Biochemist: The target is a SipL SPOCS domain-containing protein from Pseudobacteroides: MNSEIVLTSILLGSQDNIKSRKVLKGSFVLEEGQMDIYEIRKINAAICDVNDYEDEGTYYASGKVKVTMDYLVEKDCDNVESITYYLPFFLNREDKLEELQLERLSINVLFPRSLEIEAYVISCSCK

The starting binder is a nanobody, numbered sequentially rather than by an antibody scheme: DVQLVESGGGLVQAGGSLGLSCAASGTITIIYQMGWYRQAPGKQREMVATSAINGALKYADSAKGRFTISRDNAKNTVYLQMNSLKPEDTAVYYCNYIIYVGPFNYEYYWGQGTQVTVSS

Modelled complex:
């Protein structure tokens, strides 16, 4: 059985301000020594390690989406494990003044030890 | 800290109805989503119904047409009306709140569960 978690930014403005979008996908399996996922307790995601590029009037950005999750390992216990995964990206920008934002995060937990993560990164004129 | 208080579970005959409620108290910033999940013996926890901040409702196929999720935002309370109950609806029902604490920074809260038993 899997459990899908879909989170969408509540701070995004008009969709007309989005100039480009990149969908990032990753499949992950918990490493040896990490305990099985029982229950998700916290999800945090952010764009990090951003680098801007210009090549003959064409603009690009690279970076990573950092996804951190805290989870319980079994019912009625205090043991919370924290895991972090990175989804790298490159995307085109029409203007160097555009901002990068995380639009949507989808986490599919394939119990007990696998995860599929999708992240939507946008470049927008979001002021 | 958010605390969830569930009520309304119990024993009911097949074909009957039952209403669940779950009230959230404590330090609540923005409730991104409220929902109901259930777990039958020997099975993993599954979504039953969710109600998102943007007004979107989602139901499991097994609940469509029989169950209705609703909410009272003033009381930070979510409800599940269950009609036409079947023995296969027997499970522990959990309420779930997703709390927004910052951009893509979410905390998950779960109730302790309430038993629903549907006798044939």
């Amino acid at each position: 059985m899997n459990s899908e978690i879909v989170l969408t930014s509540i701070l995004l403005g008009s969709q007309d301000n989005i100039k480009s979008r990149k969908v990032l996908k990753g499949s992950f399996v918990l490493e040896e020594g990490q305990m099985d996922i029982y229950e998700i307790r916290k999800i945090n995601a952010a764009i990090c390690d951003v680098n801007d590029y210009e090549d003959e009037g064409t603009y690009y950005a690279s970076g990573k989406v950092k996804v951190t999750m805290d989870y319980l390992v079994e019912k009625d216990c205090d043991n919370v494990e924290s895991i972090t995964y990175y989804l790298p990206f490159f995307l085109n920008r029409e203007d160097k003044l555009e901002e990068l934002q995380l639009e949507r995060l989808s986490i599919n937990v394939l119990f007990p030890r696998s995860l599929e993560i999708e992240a939507y990164v946008i470049s927008c004129s979001c002021k | 800290d958010v605390q969830l208080v569930e009520s309304g579970g119990g024993l009911v005959q097949a074909g009957g109805s039952l209403g669940l409620s779950c009230a959230a108290s404590g330090t609540i910033t923005i409730i991104y989503q409220m929902g109901w999940y259930r777990q039958a013996p020997g099975k993993q926890r599954e979504m039953v119904a969710t109600s998102a901040i943007n007004g979107a409702l989602k139901y499991a196929d097994s609940a469509k047409g029989r169950f209705t999720i609703s909410r009272d935002n003033a009381k930070n309370t979510v409800y599940l009306q269950m009609n036409s109950l079947k023995p296969e609806d027997t499970a522990v029902y959990y309420c779930n709140y997703i709390i927004y604490v910052g951009p893509f920074n979410y905390e998950y809260y779960w109730g302790q569960g309430t038993q629903v038993t549907v006798s044939s």

How does it sit?

Structural biologist: Its CDR3 runs along a target strand, with binder F104, Y106 and Y108 making backbone hydrogen bonds to target A45, I43 and R41. Binder Y32 in CDR1 lies against target L7 and I10, and framework R45 forms a salt bridge with target E39. Every structure and outcome here is a computed prediction, not a laboratory measurement.

Biochemist: The first round is Y106→I in CDR3, where tyrosine rests on target L7. Would that help or hurt?

Structural biologist: Help, by prediction, so it becomes the baseline. Isoleucine keeps the backbone bond and touches target I5, L7 and I43. A branched, nonpolar side chain probably suits that hydrophobic patch.

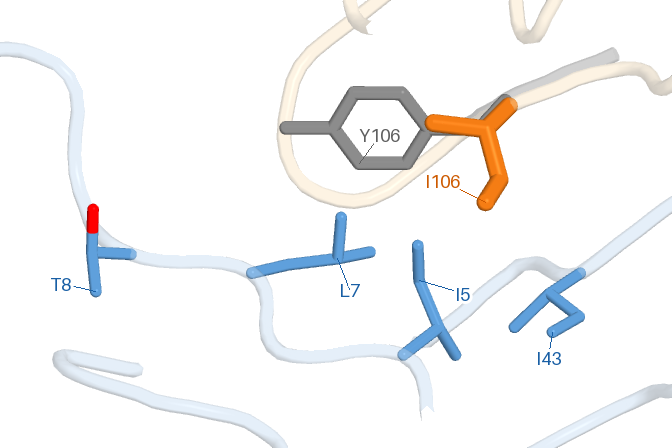
Y106→I beside target I5, L7 and I43, with the old side chain gray, the new one orange and target residues blue. In every panel, a dashed line is a polar contact in that particular model; the text follows the consensus of the predictions, so the two can differ.

Biochemist: Binder Y100 grazes target I10, while N105 and E107 lie against target N44 and K42. Weaker or stronger with Y100→R/N105→K/E107→Y?

Structural biologist: Much weaker in the prediction, with no reliable pose. Adding positive charge and removing an acid near target K42 may be unfavorable, but the mutations can't be separated.

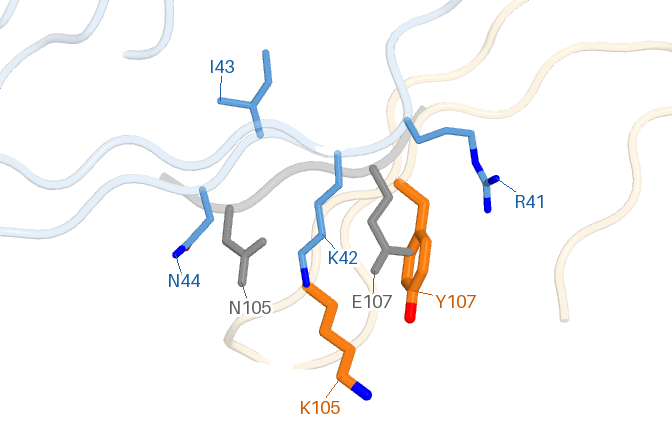
E107→Y and N105→K near target K42 and N44, overlaid on the baseline pose.

Biochemist: Binder Y108 contacts target I40, R41 and I43. Is Y108→F neutral?

Structural biologist: No, it's predicted to be detrimental. Phenylalanine keeps those neighbors and adds target I5, so the contacts don't explain the loss.

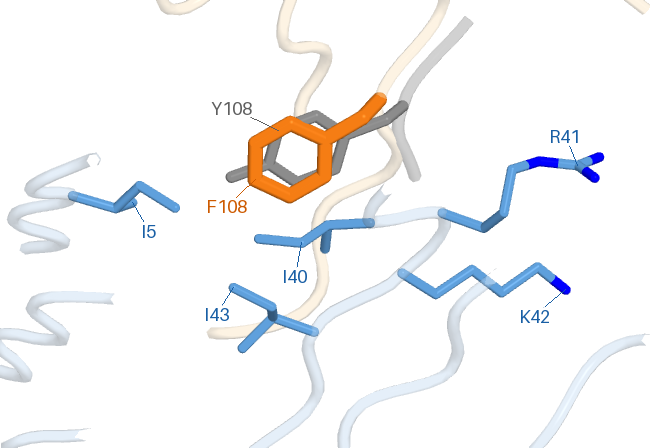
Y108→F among target I5, I40, R41 and I43.

Biochemist: Tell me what Y108→R does to affinity at that same spot.

Structural biologist: Lowers it, as modelled. Arginine gains a salt bridge with target E39 and a hydrogen bond to the I40 backbone, but stops packing against I40 and I43. The polar gains apparently don't repay that.

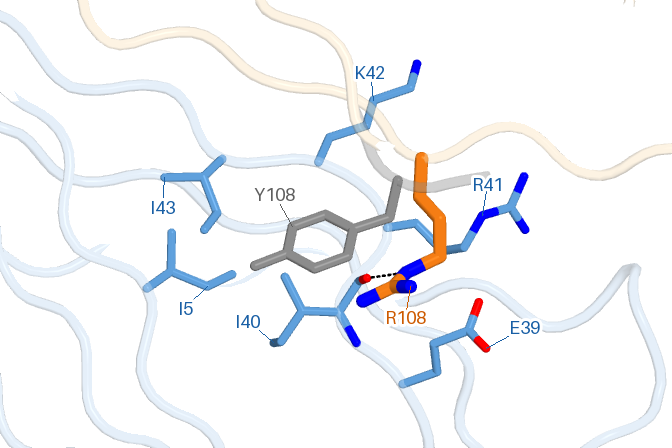
Y108→R near target E39, I40 and R41.

Biochemist: Binder F104 nestles among target L7, T8, S9, A45 and L102 through L105. If I introduce F104→Y, does binding go down?

Structural biologist: Yes, predicted binding drops sharply. Tyrosine hydrogen-bonds to the target L102 backbone but loses target L7, T8 and E103 through L105. The pocket seems unable to take the hydroxyl without displacing the ring.

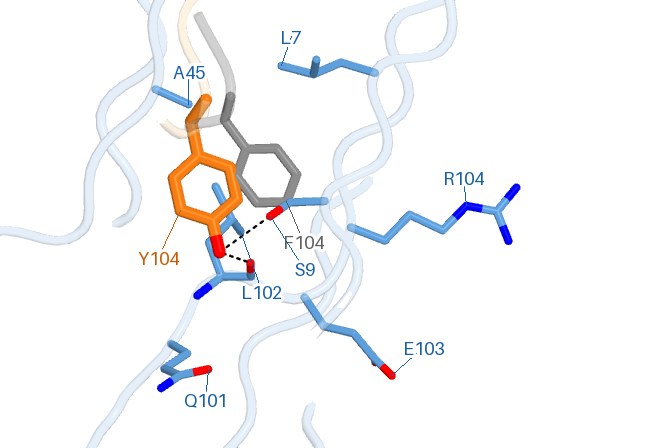
F104→Y near target L7, A45 and L102.

Biochemist: Binder Y32 touches target L7 and bonds to the V6 backbone, I98 brushes target I5, and Y108 covers target I40 and I43. Would Y32→K/I98→A/Y108→R help or hurt?

Structural biologist: Hurt badly, the prediction says, and no dependable pose emerges. Y108→R already costs something alone; the others may strip away more nonpolar packing.

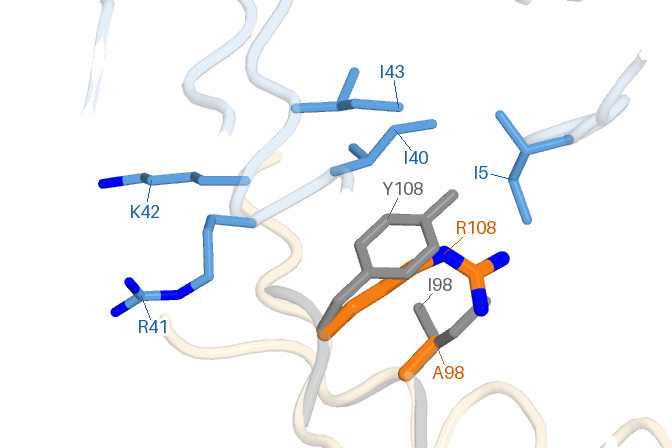
Y108→R and I98→A near target I5, I40 and R41, overlaid on the baseline pose.

Biochemist: Back in the pocket by target L7 and A45, is the binder weaker or stronger with F104→H?

Structural biologist: Far weaker, as computed, and its placement is uncertain. Histidine's smaller, polar ring is probably a poor match for the leucines there.

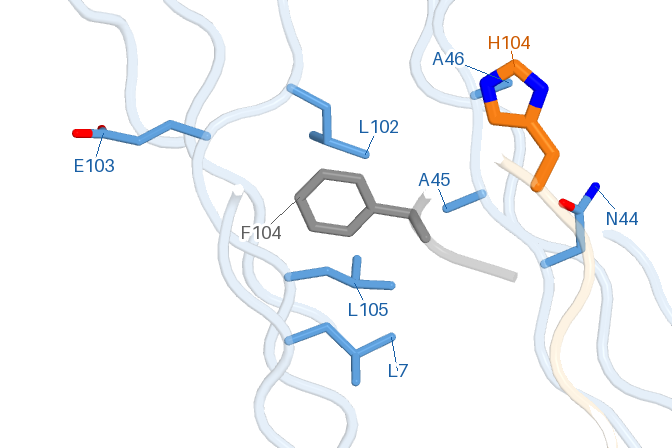
F104→H near target L7, A45 and L105, overlaid on the baseline pose.

Biochemist: Binder I106 sits on target I5, L7 and I43. Is I106→Q neutral?

Structural biologist: No, it's expected to be very detrimental. The backbone bond survives, but the side-chain packing disappears, and binder Y32 loses target L7. Strand pairing alone seems insufficient.

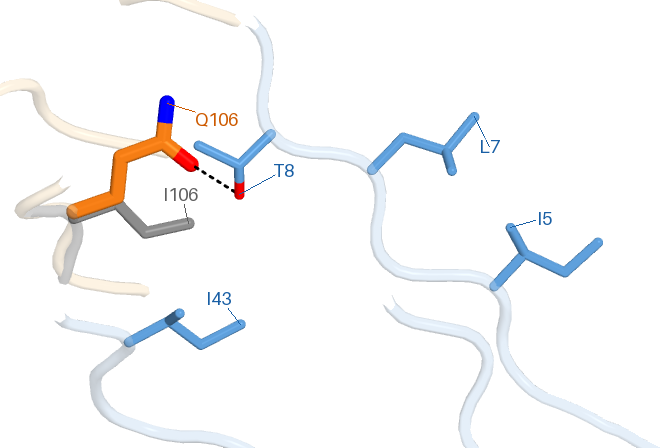
I106→Q beside target I5, L7 and I43.

Biochemist: Binder Y100 skims target I10, I106 covers that hydrophobic patch, and Y108 lies along target I40 and R41. What does Y100→H/I106→A/Y108→F do to affinity?

Structural biologist: Lowers it, in the prediction. Histidine rests on target I10 and phenylalanine adds I5 and K42, but alanine packs only against L7. That shrinkage may contribute, though Y108→F is unfavorable by itself.

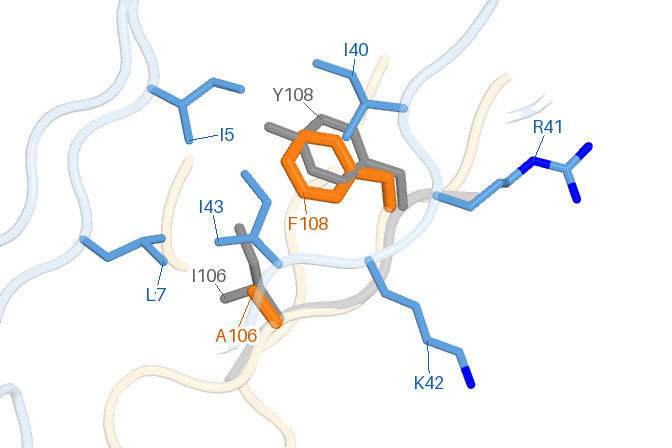
Y108→F and I106→A near target I5, L7, R41 and I43.

Biochemist: Binder Y108 also pairs with the target R41 backbone. With Y108→P, does binding go down?

Structural biologist: Yes, modelled binding drops. Proline only grazes target R41 and K42, and the pose shifts: binder Y37 finds target E39, while binder R45 loses its salt bridge. Proline has no backbone NH to donate, which likely disrupts the pairing.

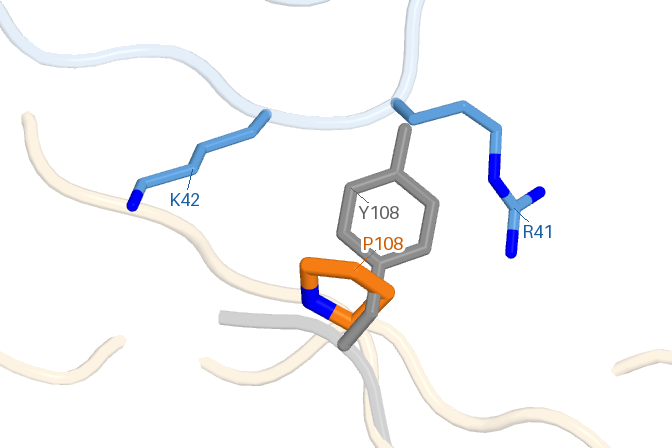
Y108→P near target R41 and K42, with the old binder overlaid on the new pose.

Biochemist: Would F104→S help or hurt, where the ring meets target L7, L102 and L105?

Structural biologist: Hurt greatly, by prediction, leaving no trustworthy pose. Small, polar serine would presumably leave the pocket mostly empty.

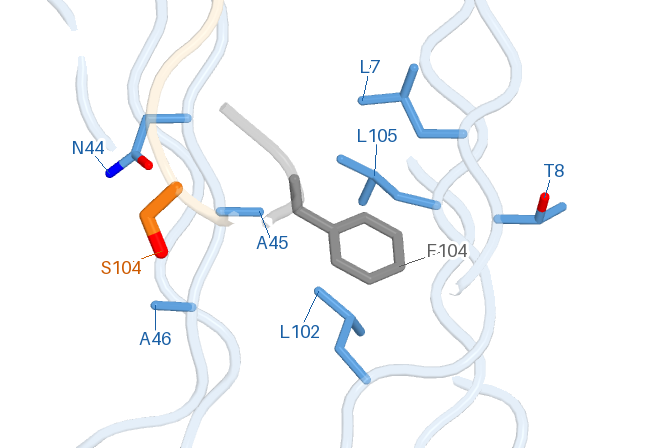
F104→S near target L7, L102 and L105, overlaid on the baseline pose.

Biochemist: And F104→G among those same leucines: weaker or stronger?

Structural biologist: Predicted to be much weaker, again without a settled pose. Glycine offers no side chain to bury and may loosen the loop.

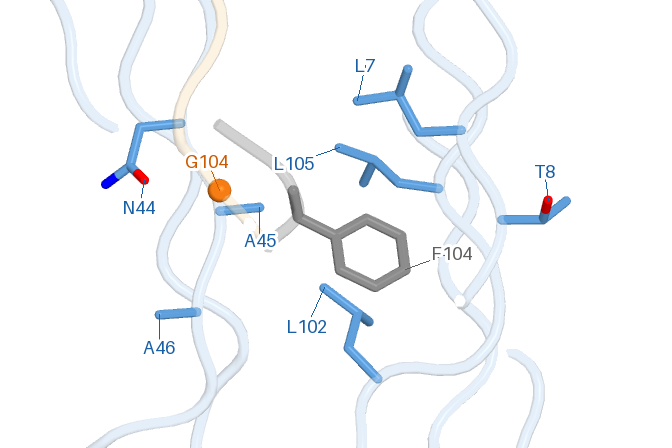
F104→G near target L7, A45 and L105, overlaid on the baseline pose.

Biochemist: Is I106→D neutral, replacing the isoleucine against target I5, L7 and I43?

Structural biologist: No, the computed effect is severely detrimental, and the binder can't be placed reliably. Burying a charge against those nonpolar residues is probably costly.

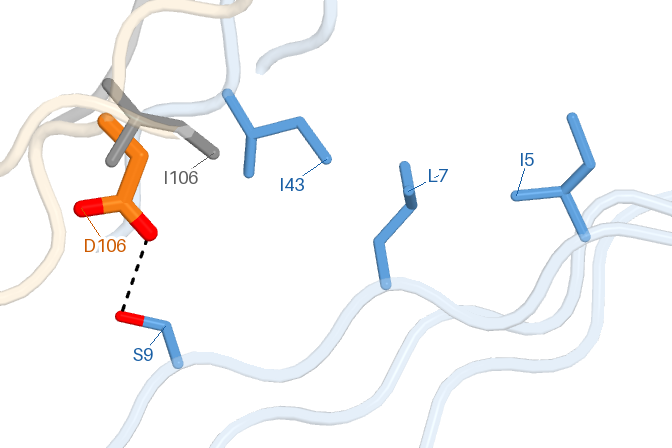
I106→D beside target I5, L7 and I43.

Biochemist: Tell me what F104→L does to affinity in the pocket lined by target A45, L102 and L105.

Structural biologist: Lowers it steeply, as predicted, with no convincing pose. Leucine is hydrophobic too, so the pocket seems to need phenylalanine's size and flat shape as well.

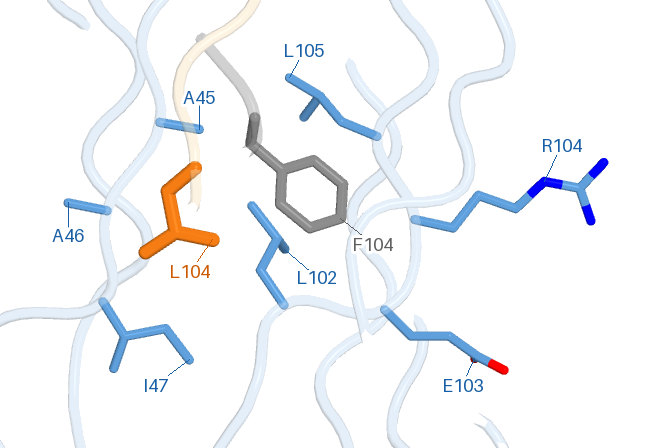
F104→L near target A45, L102 and L105.

Biochemist: Binder F104 fills that pocket, N105 touches target N44, and I106 lies on target I5, L7 and I43. If I introduce F104→N/N105→D/I106→L, does binding go down?

Structural biologist: Yes, predicted binding falls a long way, and the pose is unresolved. Losing phenylalanine could suffice, judging by earlier rounds, so this says little about the other mutations.

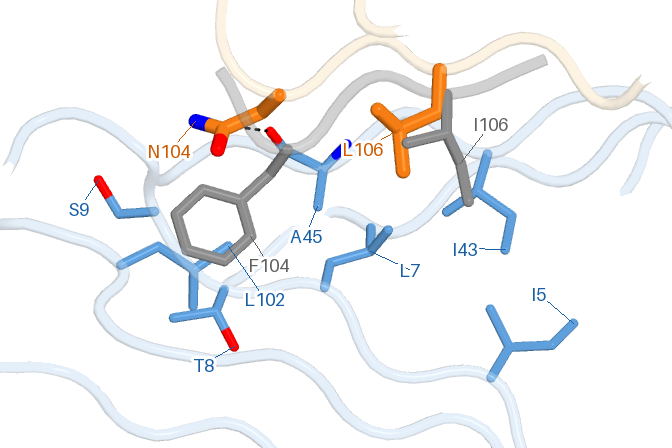
F104→N and I106→L near target L7, I43 and A45.

Biochemist: Would N105→T help or hurt, where the binder's asparagine leans on target N44?

Structural biologist: Help, according to the prediction, and it joins Y106→I in the baseline. Threonine keeps that contact and adds a hydrogen bond to target N44. Its branched side chain may also favor the strand conformation.

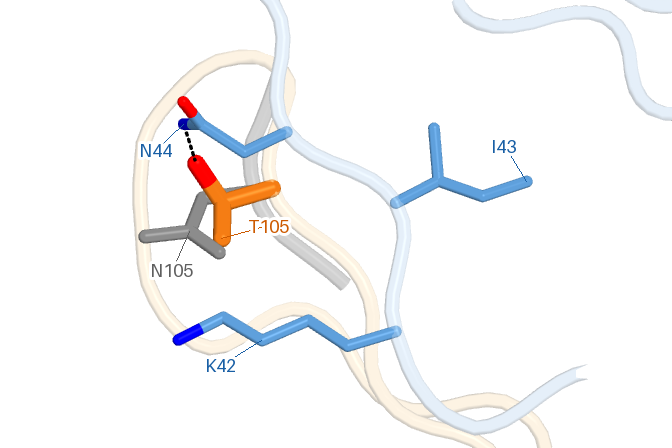
N105→T beside target K42, I43 and N44.

Biochemist: Binder Y100 now touches target L7; I106 meets target I5, L7 and I43; and Y108 meets target I5, I40 and R41. Weaker or stronger with Y100→E/I106→F/Y108→W?

Structural biologist: Stronger, as modelled, so all three enter the baseline. Glutamate hydrogen-bonds to target S9 and the backbone of I10 and L11. Phenylalanine packs only on L7, while tryptophan spans I5 and I40 through I43. Binder I30 also gains target I10 and L11. Anchoring that loop and covering more strand could both help, but no mutation is isolated.

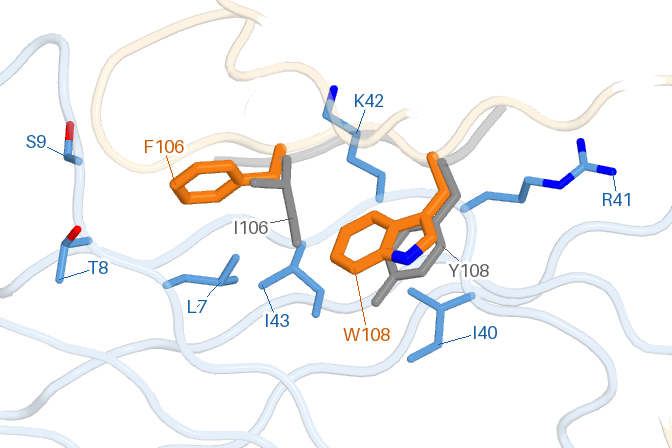
Y108→W and I106→F near target L7, I40, R41 and I43.

Biochemist: Binder E100 holds that target loop, P103 touches target L12, and F104 occupies its pocket. Is E100→D/P103→W/F104→Y neutral?

Structural biologist: No, it's predicted to be highly detrimental, with no credible pose. F104→Y is damaging alone on an earlier baseline. Shorter aspartate might miss the loop and tryptophan might crowd it, but neither is tested separately.

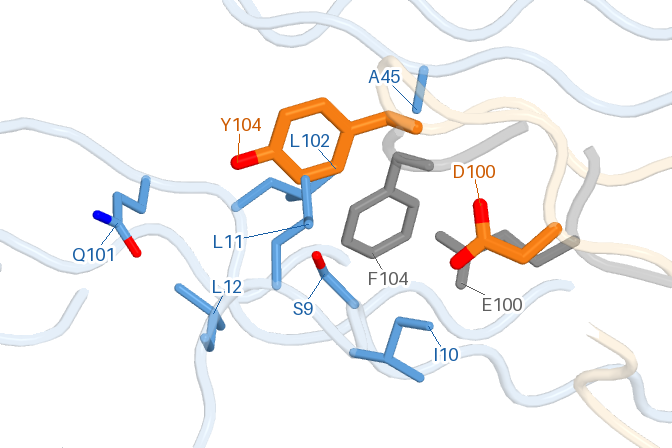
F104→Y and E100→D near target S9, I10, L11 and L102.

Biochemist: Which design comes out best overall?

Structural biologist: The one carrying Y100→E/N105→T/Y106→F/Y108→W, predicted to bind far better than the start, with a confidently modelled interface: DVQLVESGGGLVQAGGSLGLSCAASGTITIIYQMGWYRQAPGKQREMVATSAINGALKYADSAKGRFTISRDNAKNTVYLQMNSLKPEDTAVYYCNYIIEVGPFTFEWYWGQGTQVTVSS

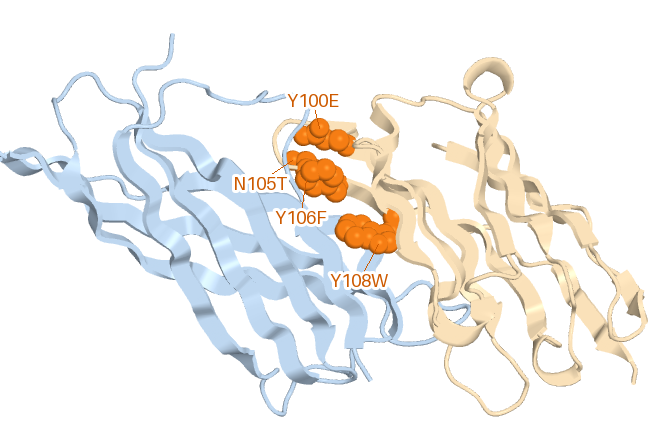
The final complex, with the target pale blue, the binder pale orange and side chains that differ from the start as orange spheres.

Biochemist: So what does this target want from a binder?

Structural biologist: The predictions favor a CDR3 paired with the target strand from R41 to A45, anchored by phenylalanine at binder 104. Even tyrosine or leucine there fares far worse. Binder 106 favors a substantial nonpolar side chain by target L7: isoleucine, or phenylalanine in the final combination. Threonine at binder 105 suits target N44. Glutamate at binder 100, bonding to the target's S9 to L11 loop, and tryptophan at binder 108 are supported only as part of that combination. The predictions argue against replacing binder F104, putting glutamine or aspartate at 106, or swapping the tyrosine at 108 for phenylalanine, arginine or proline.